Designing a minibinder for a response regulator from Candidatus Binatus sp.

The target is a response regulator from Candidatus Binatus sp., possibly a single domain of it, with the sequence: MQSDPEREGPDILVVEDDEDAREALVALLQMKGYHAVPAGNGREALDYLDQASAPELIILDLWMPVMDGWQFRAEQARNPRLAHIPVIVVTALSDRADIDANEVIIKPVDVDRLLTKVDQYCRREPRP

The starting binder, a 74-residue miniprotein, is: SDEFIKEIVELLREFGVSEDAVKQLLIILKVFPNMTKDQIIDIVVEYFPFVFGDKSDEVVEDLREKLEELKKKQ

The predicted pose of the binder on its target:
Amino acid sequence: MQSDPEREGPDILVVEDDEDAREALVALLQMKGYHAVPAGNGREALDYLDQASAPELIILDLWMPVMDGWQFRAEQARNPRLAHIPVIVVTALSDRADIDANEVIIKPVDVDRLLTKVDQYCRREPRP
Amino acid sequence: SDEFIKEIVELLREFGVSEDAVKQLLIILKVFPNMTKDQIIDIVVEYFPFVFGDKSDEVVEDLREKLEELKKKQ
Repeated sequence: MQSDPEREGPDILVVEDDEDAREALVALLQMKGYHAVPAGNGREALDYLDQASAPELIILDLWMPVMDGWQFRAEQARNPRLAHIPVIVVTALSDRADIDANEVIIKPVDVDRLLTKVDQYCRREPRP
Repeated sequence: SDEFIKEIVELLREFGVSEDAVKQLLIILKVFPNMTKDQIIDIVVEYFPFVFGDKSDEVVEDLREKLEELKKKQ
């Protein structure tokens, strides 16, 4: 039988509307041993967070349909359960509006920089 | 770099990697376009066991050696 799902949330939630970028980020993170799950916009991300244990880290794009990254951050900030989860924003240079985030990475994403920052914020501990 | 990636794809096909896995790898390489050839080799080597699963260290090392040979030809 599958592992006990109530015991663990994901390490990382990837919020990105571009299917190729979302798939690449999730695959890269999973190759490195992180449990990563995707969301296609801020609404999907919040819906997931309503139903699941909070991740250790959120990777967030700013321009997305339905609910963009600025709107998502505002909702996150209002929710005491979610407000403290670190966020790495990945965005285009033209979208470098002032946003409160732990890190901002400008596209195109440098793989080593992304993974270094992920490792800094999402540290896996041995699990019993 | 296009020629290097094309040769990598041919090599992966020789190792039996599915077309779906090759397409997924190409998406990763597209999304992260500024990688050096060394970084690309590292991604390919890590991706191969991930996609193909249960592979021996010997098979993975053989793949790395062949990728390094491709790099030298460029």

All structures and binding effects here are model predictions, and experiments might show something different.

Is predicted binding worse or better when the binder's proline 33 is mutated to tyrosine?

Prediction: Much worse. Pro33 lies in a binder loop and rests against the target's Pro108. With tyrosine, the model finds no reliable placement for the binder. The loop may need proline's rigidity, or lack room for a large ring.

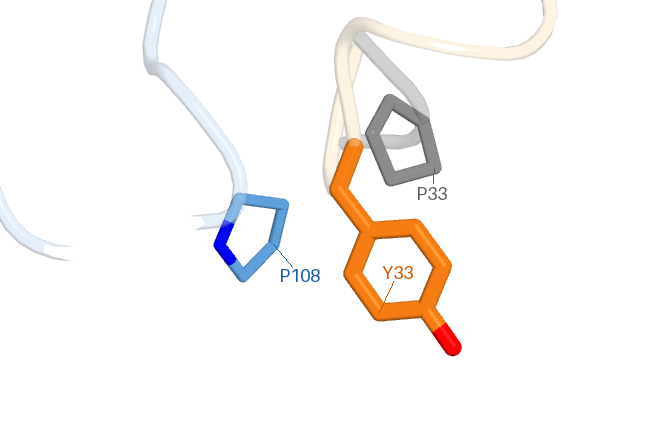
Proline 33 to tyrosine near the target's Pro108, with the old side chain gray, the new one orange and the target blue. Here and below, any dashes link polar atoms that lie close in one sampled model; the text goes by what most predictions agree on, which may be fewer bonds.

In which direction do glutamine 24 to asparagine and phenylalanine 32 to leucine push predicted binding?

Prediction: Sharply downward. The binder's Gln24, in helix 2, only grazes the target's Glu23 and Ala27, while its loop residue Phe32 sits against the target's Leu25, Leu28, Val109 and Val111. The variant has no dependable pose. Losing the ring from that hydrophobic patch is the likelier cause, though the mutations come together.

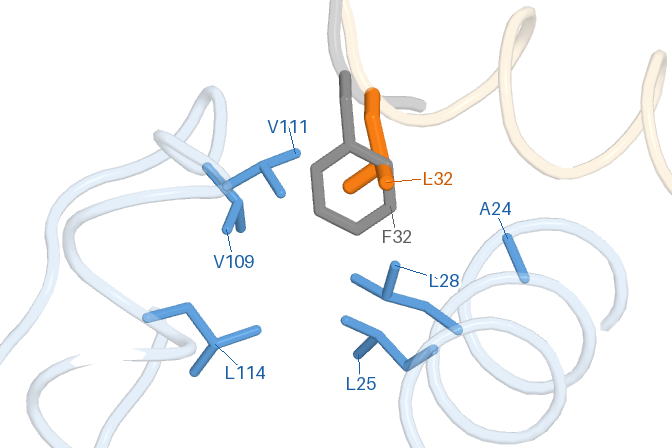
Phenylalanine 32 to leucine, with the target's Leu25, Leu28, Val109 and Val111 among the residues shown.

Does phenylalanine 32 to isoleucine, on its own, leave predicted binding intact?

Prediction: No, it impairs binding severely. Again the complex cannot be modelled with confidence. Isoleucine is hydrophobic too, so the target's patch probably needs the reach and flat shape of phenylalanine as well.

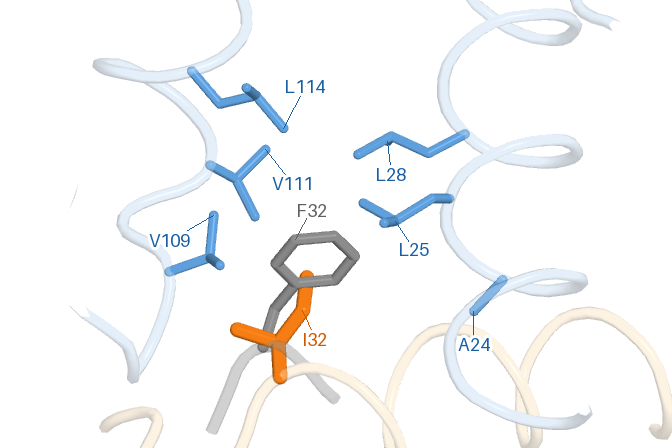
Phenylalanine 32 to isoleucine beside the target's Leu25, Leu28, Val109 and Val111.

Does the variant with glutamine 39 to asparagine and phenylalanine 50 to valine lose predicted affinity?

Prediction: Yes, affinity is lost. Both mutations shorten side chains in the binder's helix 3. Gln39 hydrogen bonds to the target's Asp112, which asparagine hardly reaches. Phe50 covers the target's Gln30 and Met31, whereas valine makes no lasting contact. Either loss could matter, and small packing gains elsewhere do not compensate.

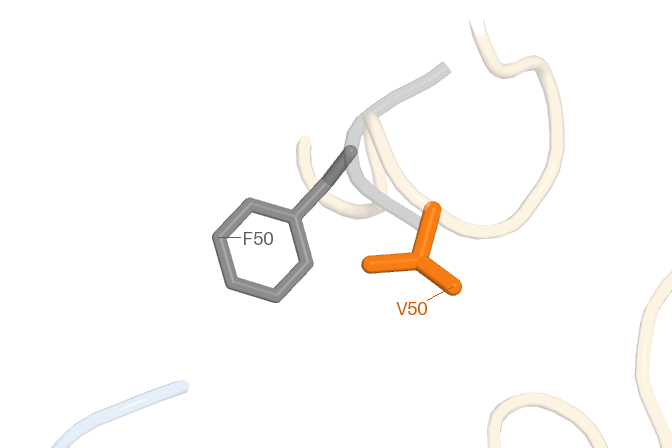
Phenylalanine 50 to valine, with the old binder laid onto the new pose and no target residue near enough to draw.

Should the variant with isoleucine 28 to methionine and isoleucine 43 to leucine be considered a predicted downgrade?

Prediction: No, an upgrade, and it replaces the starting design as the current lead. In the binder's helix 2, Met28 keeps isoleucine's contacts with the target's Ala24 and Ala27 and extends to its Leu28 and Met31. In helix 3, Leu43 meets the target's Met31 as isoleucine does. The binder's Phe32 also gains the target's Ala24, although its Lys30 loses a salt bridge to the target's Asp20. Methionine's long, flexible chain may fit this nonpolar surface better, but neither mutation is tested alone.

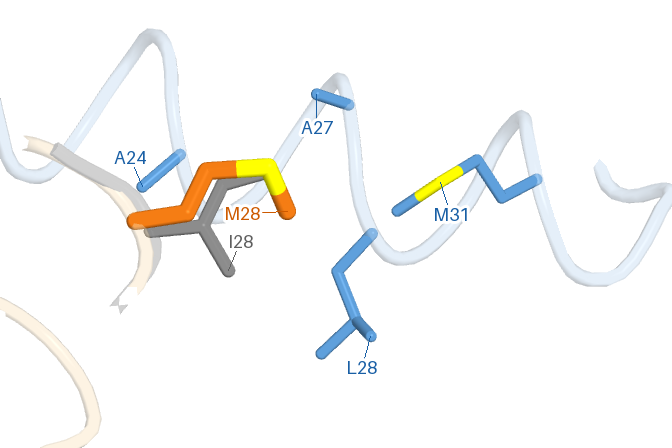
Isoleucine 28 to methionine with the target's Ala24, Ala27, Leu28 and Met31.

In modelled binding, is isoleucine 27 to leucine with glutamate 46 to proline an improvement or a regression?

Prediction: A regression. In the binder's helix 2, Leu27 keeps the contact with the target's Asp20 and adds Glu23. In helix 3, however, Glu46 forms a salt bridge with the target's Lys32, and Pro46 has no stable contact at all. Losing the charge and putting proline in a helix could both contribute.

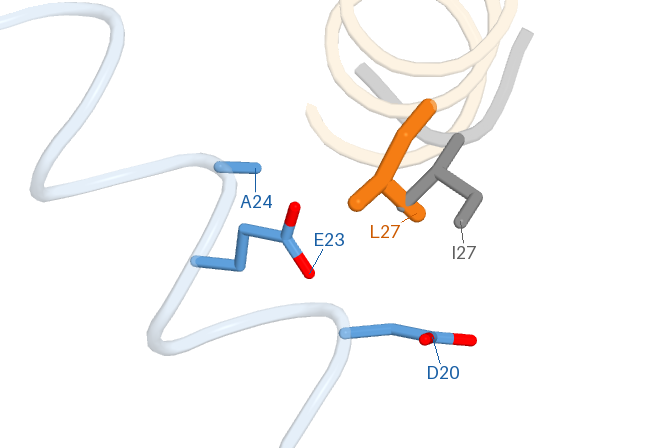
Isoleucine 27 to leucine near the target's Asp20, Glu23 and Ala24.

Is predicted binding worse or better with glutamine 24 to valine?

Prediction: Better, and this variant becomes the current lead. Gln24 has no persistent contact in the previous lead, and Val24 only brushes the target's Glu23 and Ala27. Elsewhere, the binder's Lys30 regains its salt bridge to the target's Asp20, and its Glu46 settles against the target's Met31 and Lys32, while its Met28 and Met35 lose some packing. Valine's own contacts do not explain the gain, which may reflect a shift in how the binder sits.

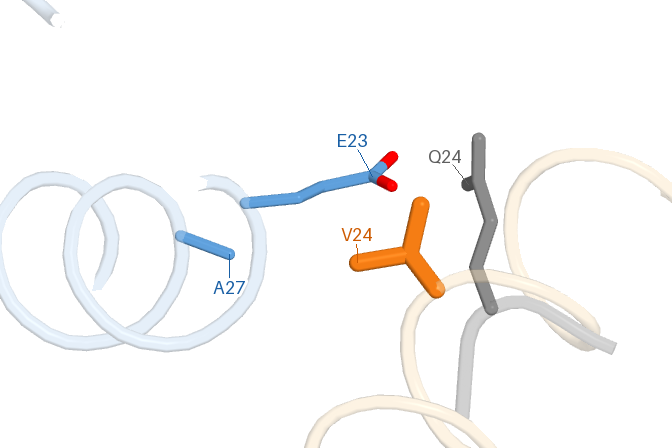
Glutamine 24 to valine beside the target's Glu23 and Ala27.

In which direction does phenylalanine 50 to histidine push predicted binding?

Prediction: Downward. The binder's His50 still lies against the target's Met31 and adds a hydrogen bond to its backbone, but gives up the target's Gln30. A broad nonpolar ring seems to be worth more here than a smaller polar one with a hydrogen bond.

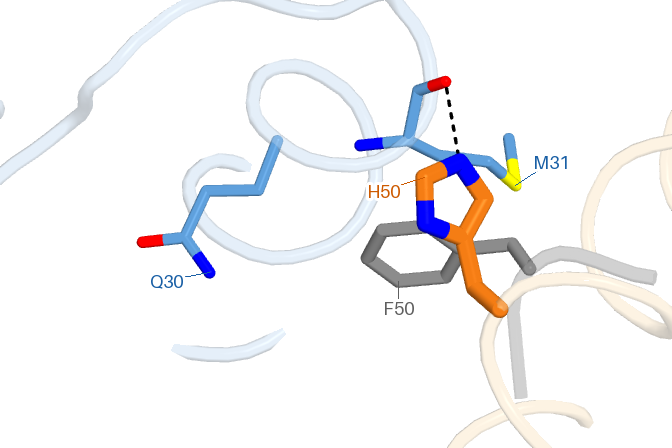
Phenylalanine 50 to histidine with the target's Gln30 and Met31.

Does glutamate 46 to proline, on its own, leave predicted binding intact?

Prediction: No, it impairs binding badly. The binder's Glu46 both lies against the target's Met31 and Lys32 and pairs with the lysine's charge. Proline keeps only a faint touch on that methionine. This variant cannot separate the lost salt bridge from possible distortion of the helix.

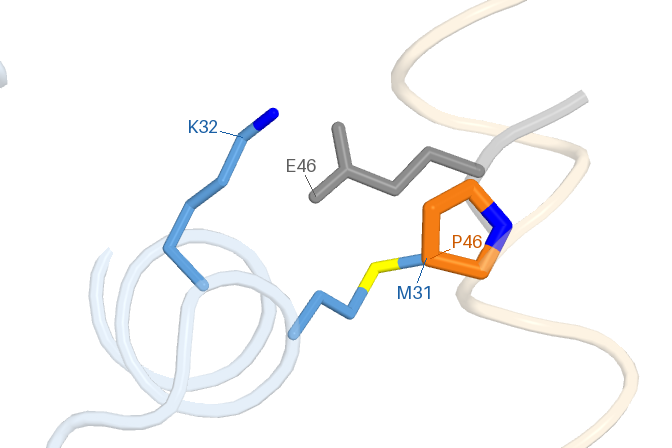
Glutamate 46 to proline beside the target's Met31 and Lys32.

Does the variant with isoleucine 27 to asparagine and phenylalanine 32 to isoleucine lose predicted affinity?

Prediction: Yes, a great deal. The binder's Asn27 adds a hydrogen bond to the target's Asp20, and its Lys23 gains a salt bridge there. But Ile32 holds only the target's Val111, losing Ala24, Leu25, Leu28 and Val109, and the binder's Met28 and Val31 also lose contacts. The new polar interactions apparently cannot replace that packing.

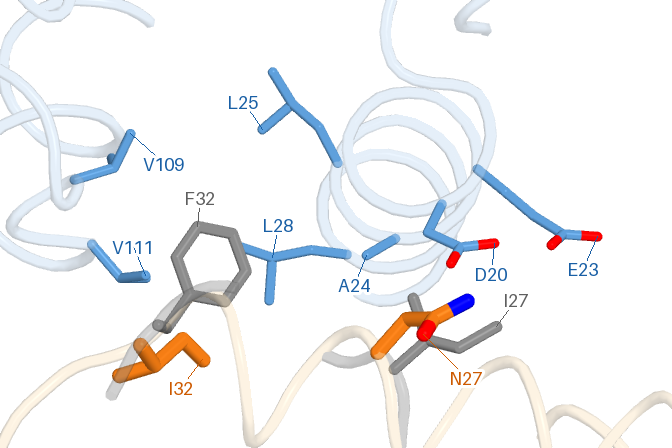
Isoleucine 27 to asparagine and phenylalanine 32 to isoleucine, with target residues including Asp20, Leu28 and Val111.

Should isoleucine 27 to lysine with phenylalanine 52 to alanine count as a predicted downgrade from the current lead?

Prediction: No, an upgrade, and both mutations are carried forward. The binder's Lys27 keeps isoleucine's packing against the target's Asp20 and adds salt bridges to Asp20 and Glu23, while the binder's Lys30 gives up its own bridge. Among other packing shifts, the binder's Phe32 now reaches the target's Leu114. Position 52, in helix 3, stays off the target with either residue. A positive charge facing an acidic patch is the plausible explanation, though it is not isolated.

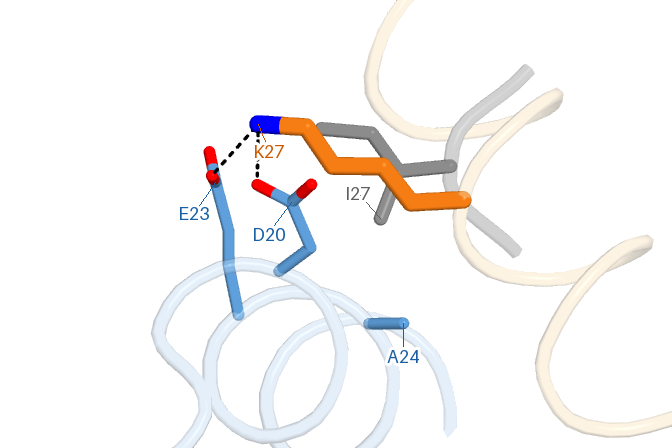
Isoleucine 27 to lysine near the target's Asp20, Glu23 and Ala24.

In modelled binding, is methionine 28 to glutamate with asparagine 34 to leucine an improvement or a regression?

Prediction: A large regression. The binder's Met28 nestles against the target's Ala24 and Leu28, while its loop residue Asn34 just skims the target's Pro108. The variant yields no trustworthy pose. Burying a charge against nonpolar residues is probably costly, although the loop mutation may share the blame.

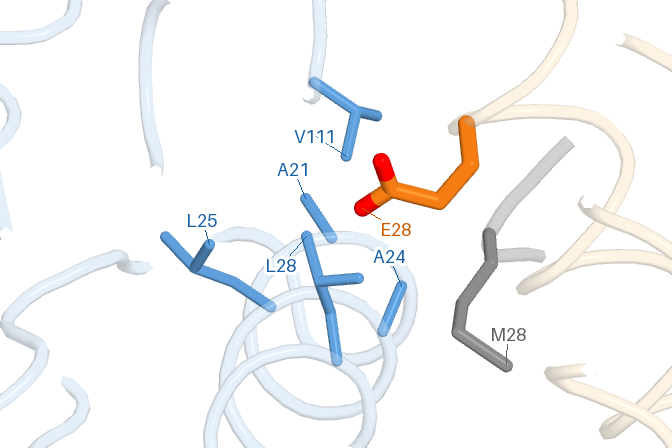
Methionine 28 to glutamate, with target residues including Ala24, Leu25 and Leu28.

Is predicted binding worse or better with glutamate 46 to leucine?

Prediction: Much worse. The binder's Leu46 preserves the packing against the target's Met31 and Lys32 but cannot form the salt bridge. Since leucine suits a helix, this points to the negative charge as what matters, and its loss would also help explain the proline variants.

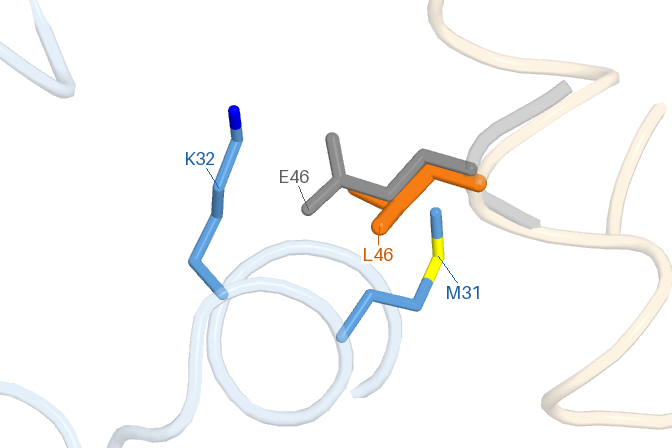
Glutamate 46 to leucine beside the target's Met31 and Lys32.

In which direction does phenylalanine 32 to isoleucine push predicted binding in the current lead?

Prediction: Steeply downward. The binder's Phe32 spans the target's Leu28, Val109, Val111 and Leu114, and isoleucine retains only Val111. The improvements elsewhere do not seem to make the ring dispensable.

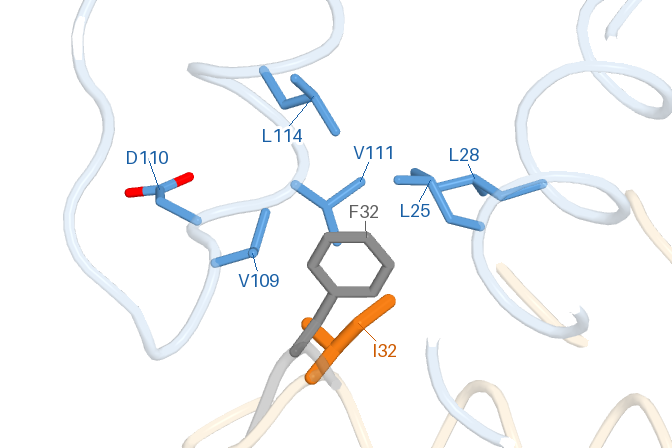
Phenylalanine 32 to isoleucine, with target residues including Leu28, Val109, Val111 and Leu114.

Do valine 24 to glutamine and proline 33 to glycine leave predicted binding intact?

Prediction: No, they impair it. The binder's Val24 now rests on the target's Glu23. Glutamine keeps that contact, hydrogen bonds to the same residue's backbone and reaches the target's Ala27. Meanwhile Gly33 almost loses the target's Pro108, and the binder's Phe32 trades the target's Leu114 for Ala24. Glycine may loosen the loop, but the variant also undoes a favorable mutation, so either could be responsible.

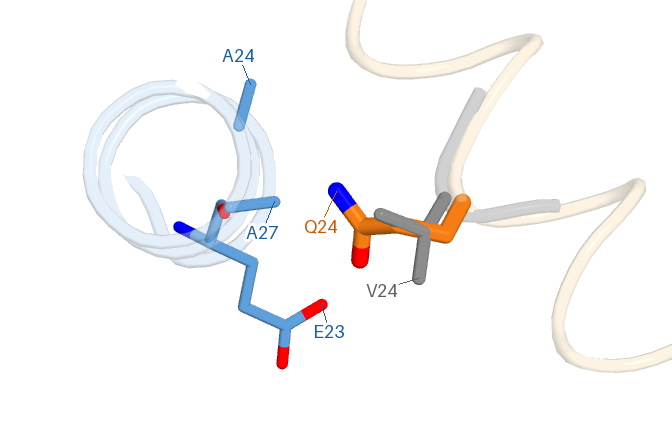
Valine 24 to glutamine near the target's Glu23, Ala24 and Ala27.

Does the variant with leucine 43 to lysine and glutamate 46 to alanine lose predicted affinity?

Prediction: Yes, heavily, and no credible pose remains. In the current lead, both binder residues lie against the target's Met31. The mutations remove the salt bridge to the target's Lys32 and put a positive charge beside a nonpolar methionine, and either change could be damaging.

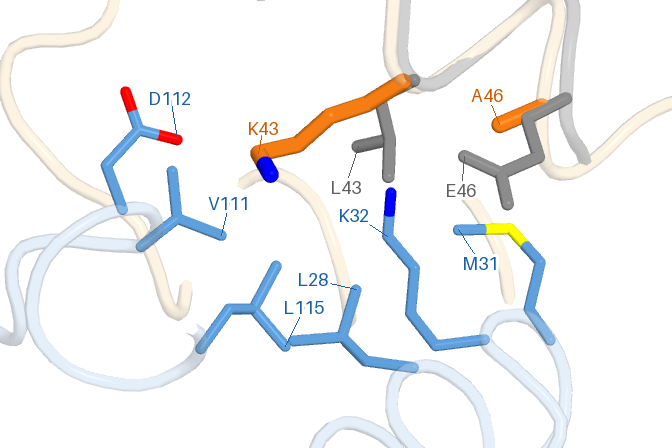
Leucine 43 to lysine and glutamate 46 to alanine, laid onto the earlier design's pose near the target's Met31 and Lys32.

Should methionine 35 to valine with phenylalanine 50 to isoleucine count as a predicted downgrade from the current lead?

Prediction: Yes, a large downgrade. In the binder's loop, Val35 keeps methionine's contact with the target's Val111. Ile50 holds the target's Met31 but loses Gln30, and the binder's Leu43 slips off that methionine. This fits a preference for phenylalanine at 50, though valine's share is unknown.

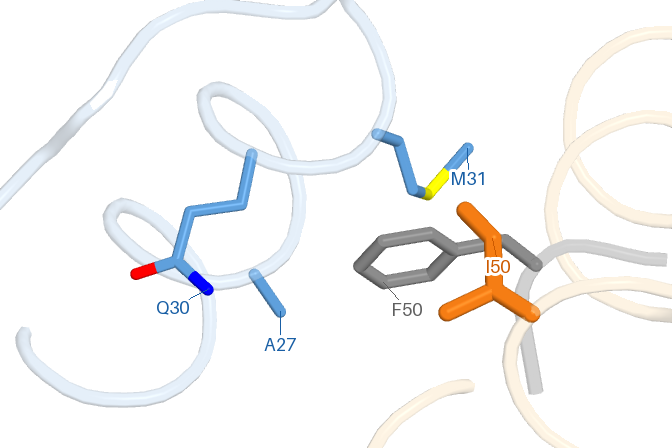
Phenylalanine 50 to isoleucine with the target's Ala27, Gln30 and Met31.

In modelled binding, is lysine 6 to arginine with alanine 52 to methionine an improvement or a regression?

Prediction: Neither; it performs about on par, and the current lead stays. Binder positions 6, in helix 1, and 52 make no sustained contact with the target before or after, which probably explains the tolerance.

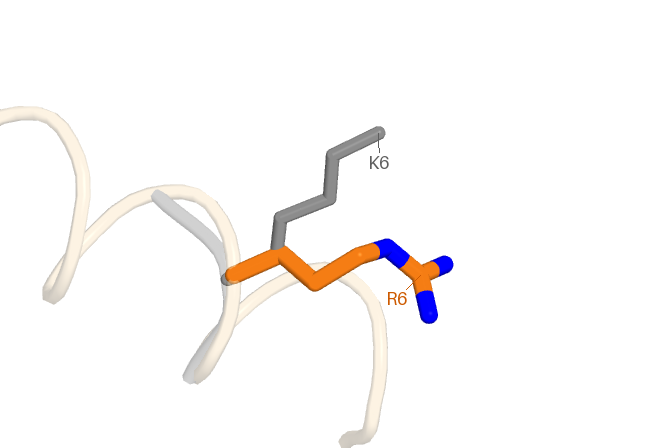
Lysine 6 to arginine, with no target residue near enough to draw.

Is predicted binding worse or better with leucine 43 to aspartate and tyrosine 47 to phenylalanine?

Prediction: Far worse. The binder's Asp43 gains a salt bridge to the target's Lys32 but abandons its Met31. In the same helix, Phe47 keeps tyrosine's contact with that methionine. Nonpolar packing at 43 seems more valuable than an extra charge pair, although the missing tyrosine hydroxyl could also matter.

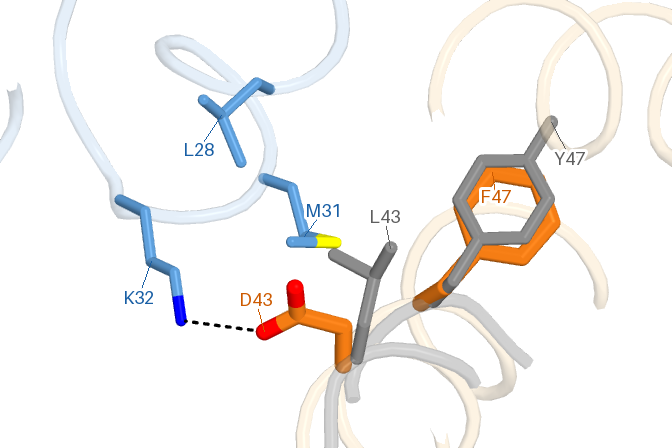
Leucine 43 to aspartate and tyrosine 47 to phenylalanine near the target's Leu28, Met31 and Lys32.

The best design overall carries glutamine 24 to valine, isoleucine 27 to lysine, isoleucine 28 to methionine, isoleucine 43 to leucine and phenylalanine 52 to alanine. It is predicted to bind far better than the starting design, with a confidently modelled interface.

Its sequence is: SDEFIKEIVELLREFGVSEDAVKVLLKMLKVFPNMTKDQIIDLVVEYFPFVAGDKSDEVVEDLREKLEELKKKQ

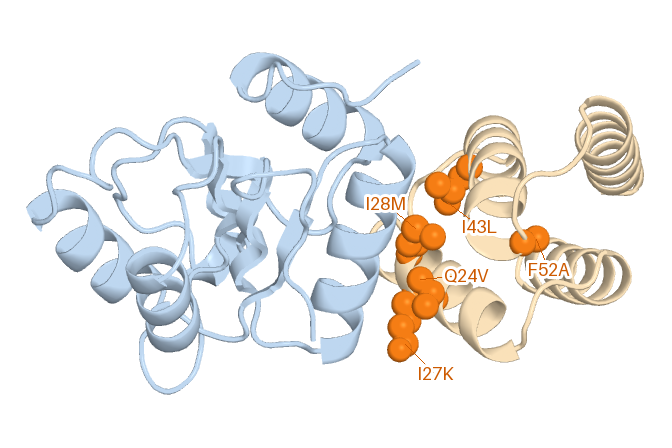
The final complex, with the target pale blue, the binder pale orange and the side chains that differ from the start as orange spheres.

For this target, the predictions favor a hydrophobic center with matched charges on either side. The binder's Phe32 fills the patch around the target's Leu28, Val109, Val111 and Leu114, supported by the binder's Met28, Val31, Pro33 and Met35. The binder's Leu43, Tyr47 and Phe50 surround the target's Met31. On one side, the binder's Lys27 pairs with the target's Asp20 and Glu23, with valine preferred to glutamine nearby at binder position 24. On the other, the binder's Glu46 pairs with the target's Lys32, and its Gln39 hydrogen bonds to the target's Asp112.

The clearest things to avoid, each tested alone, are isoleucine at binder position 32, tyrosine at 33, leucine or proline at 46 and histidine at 50. Paired mutations also argue against charges at 28 or 43 and smaller aliphatic side chains at 50. In these models, a new hydrogen bond or salt bridge does not pay for lost hydrophobic packing.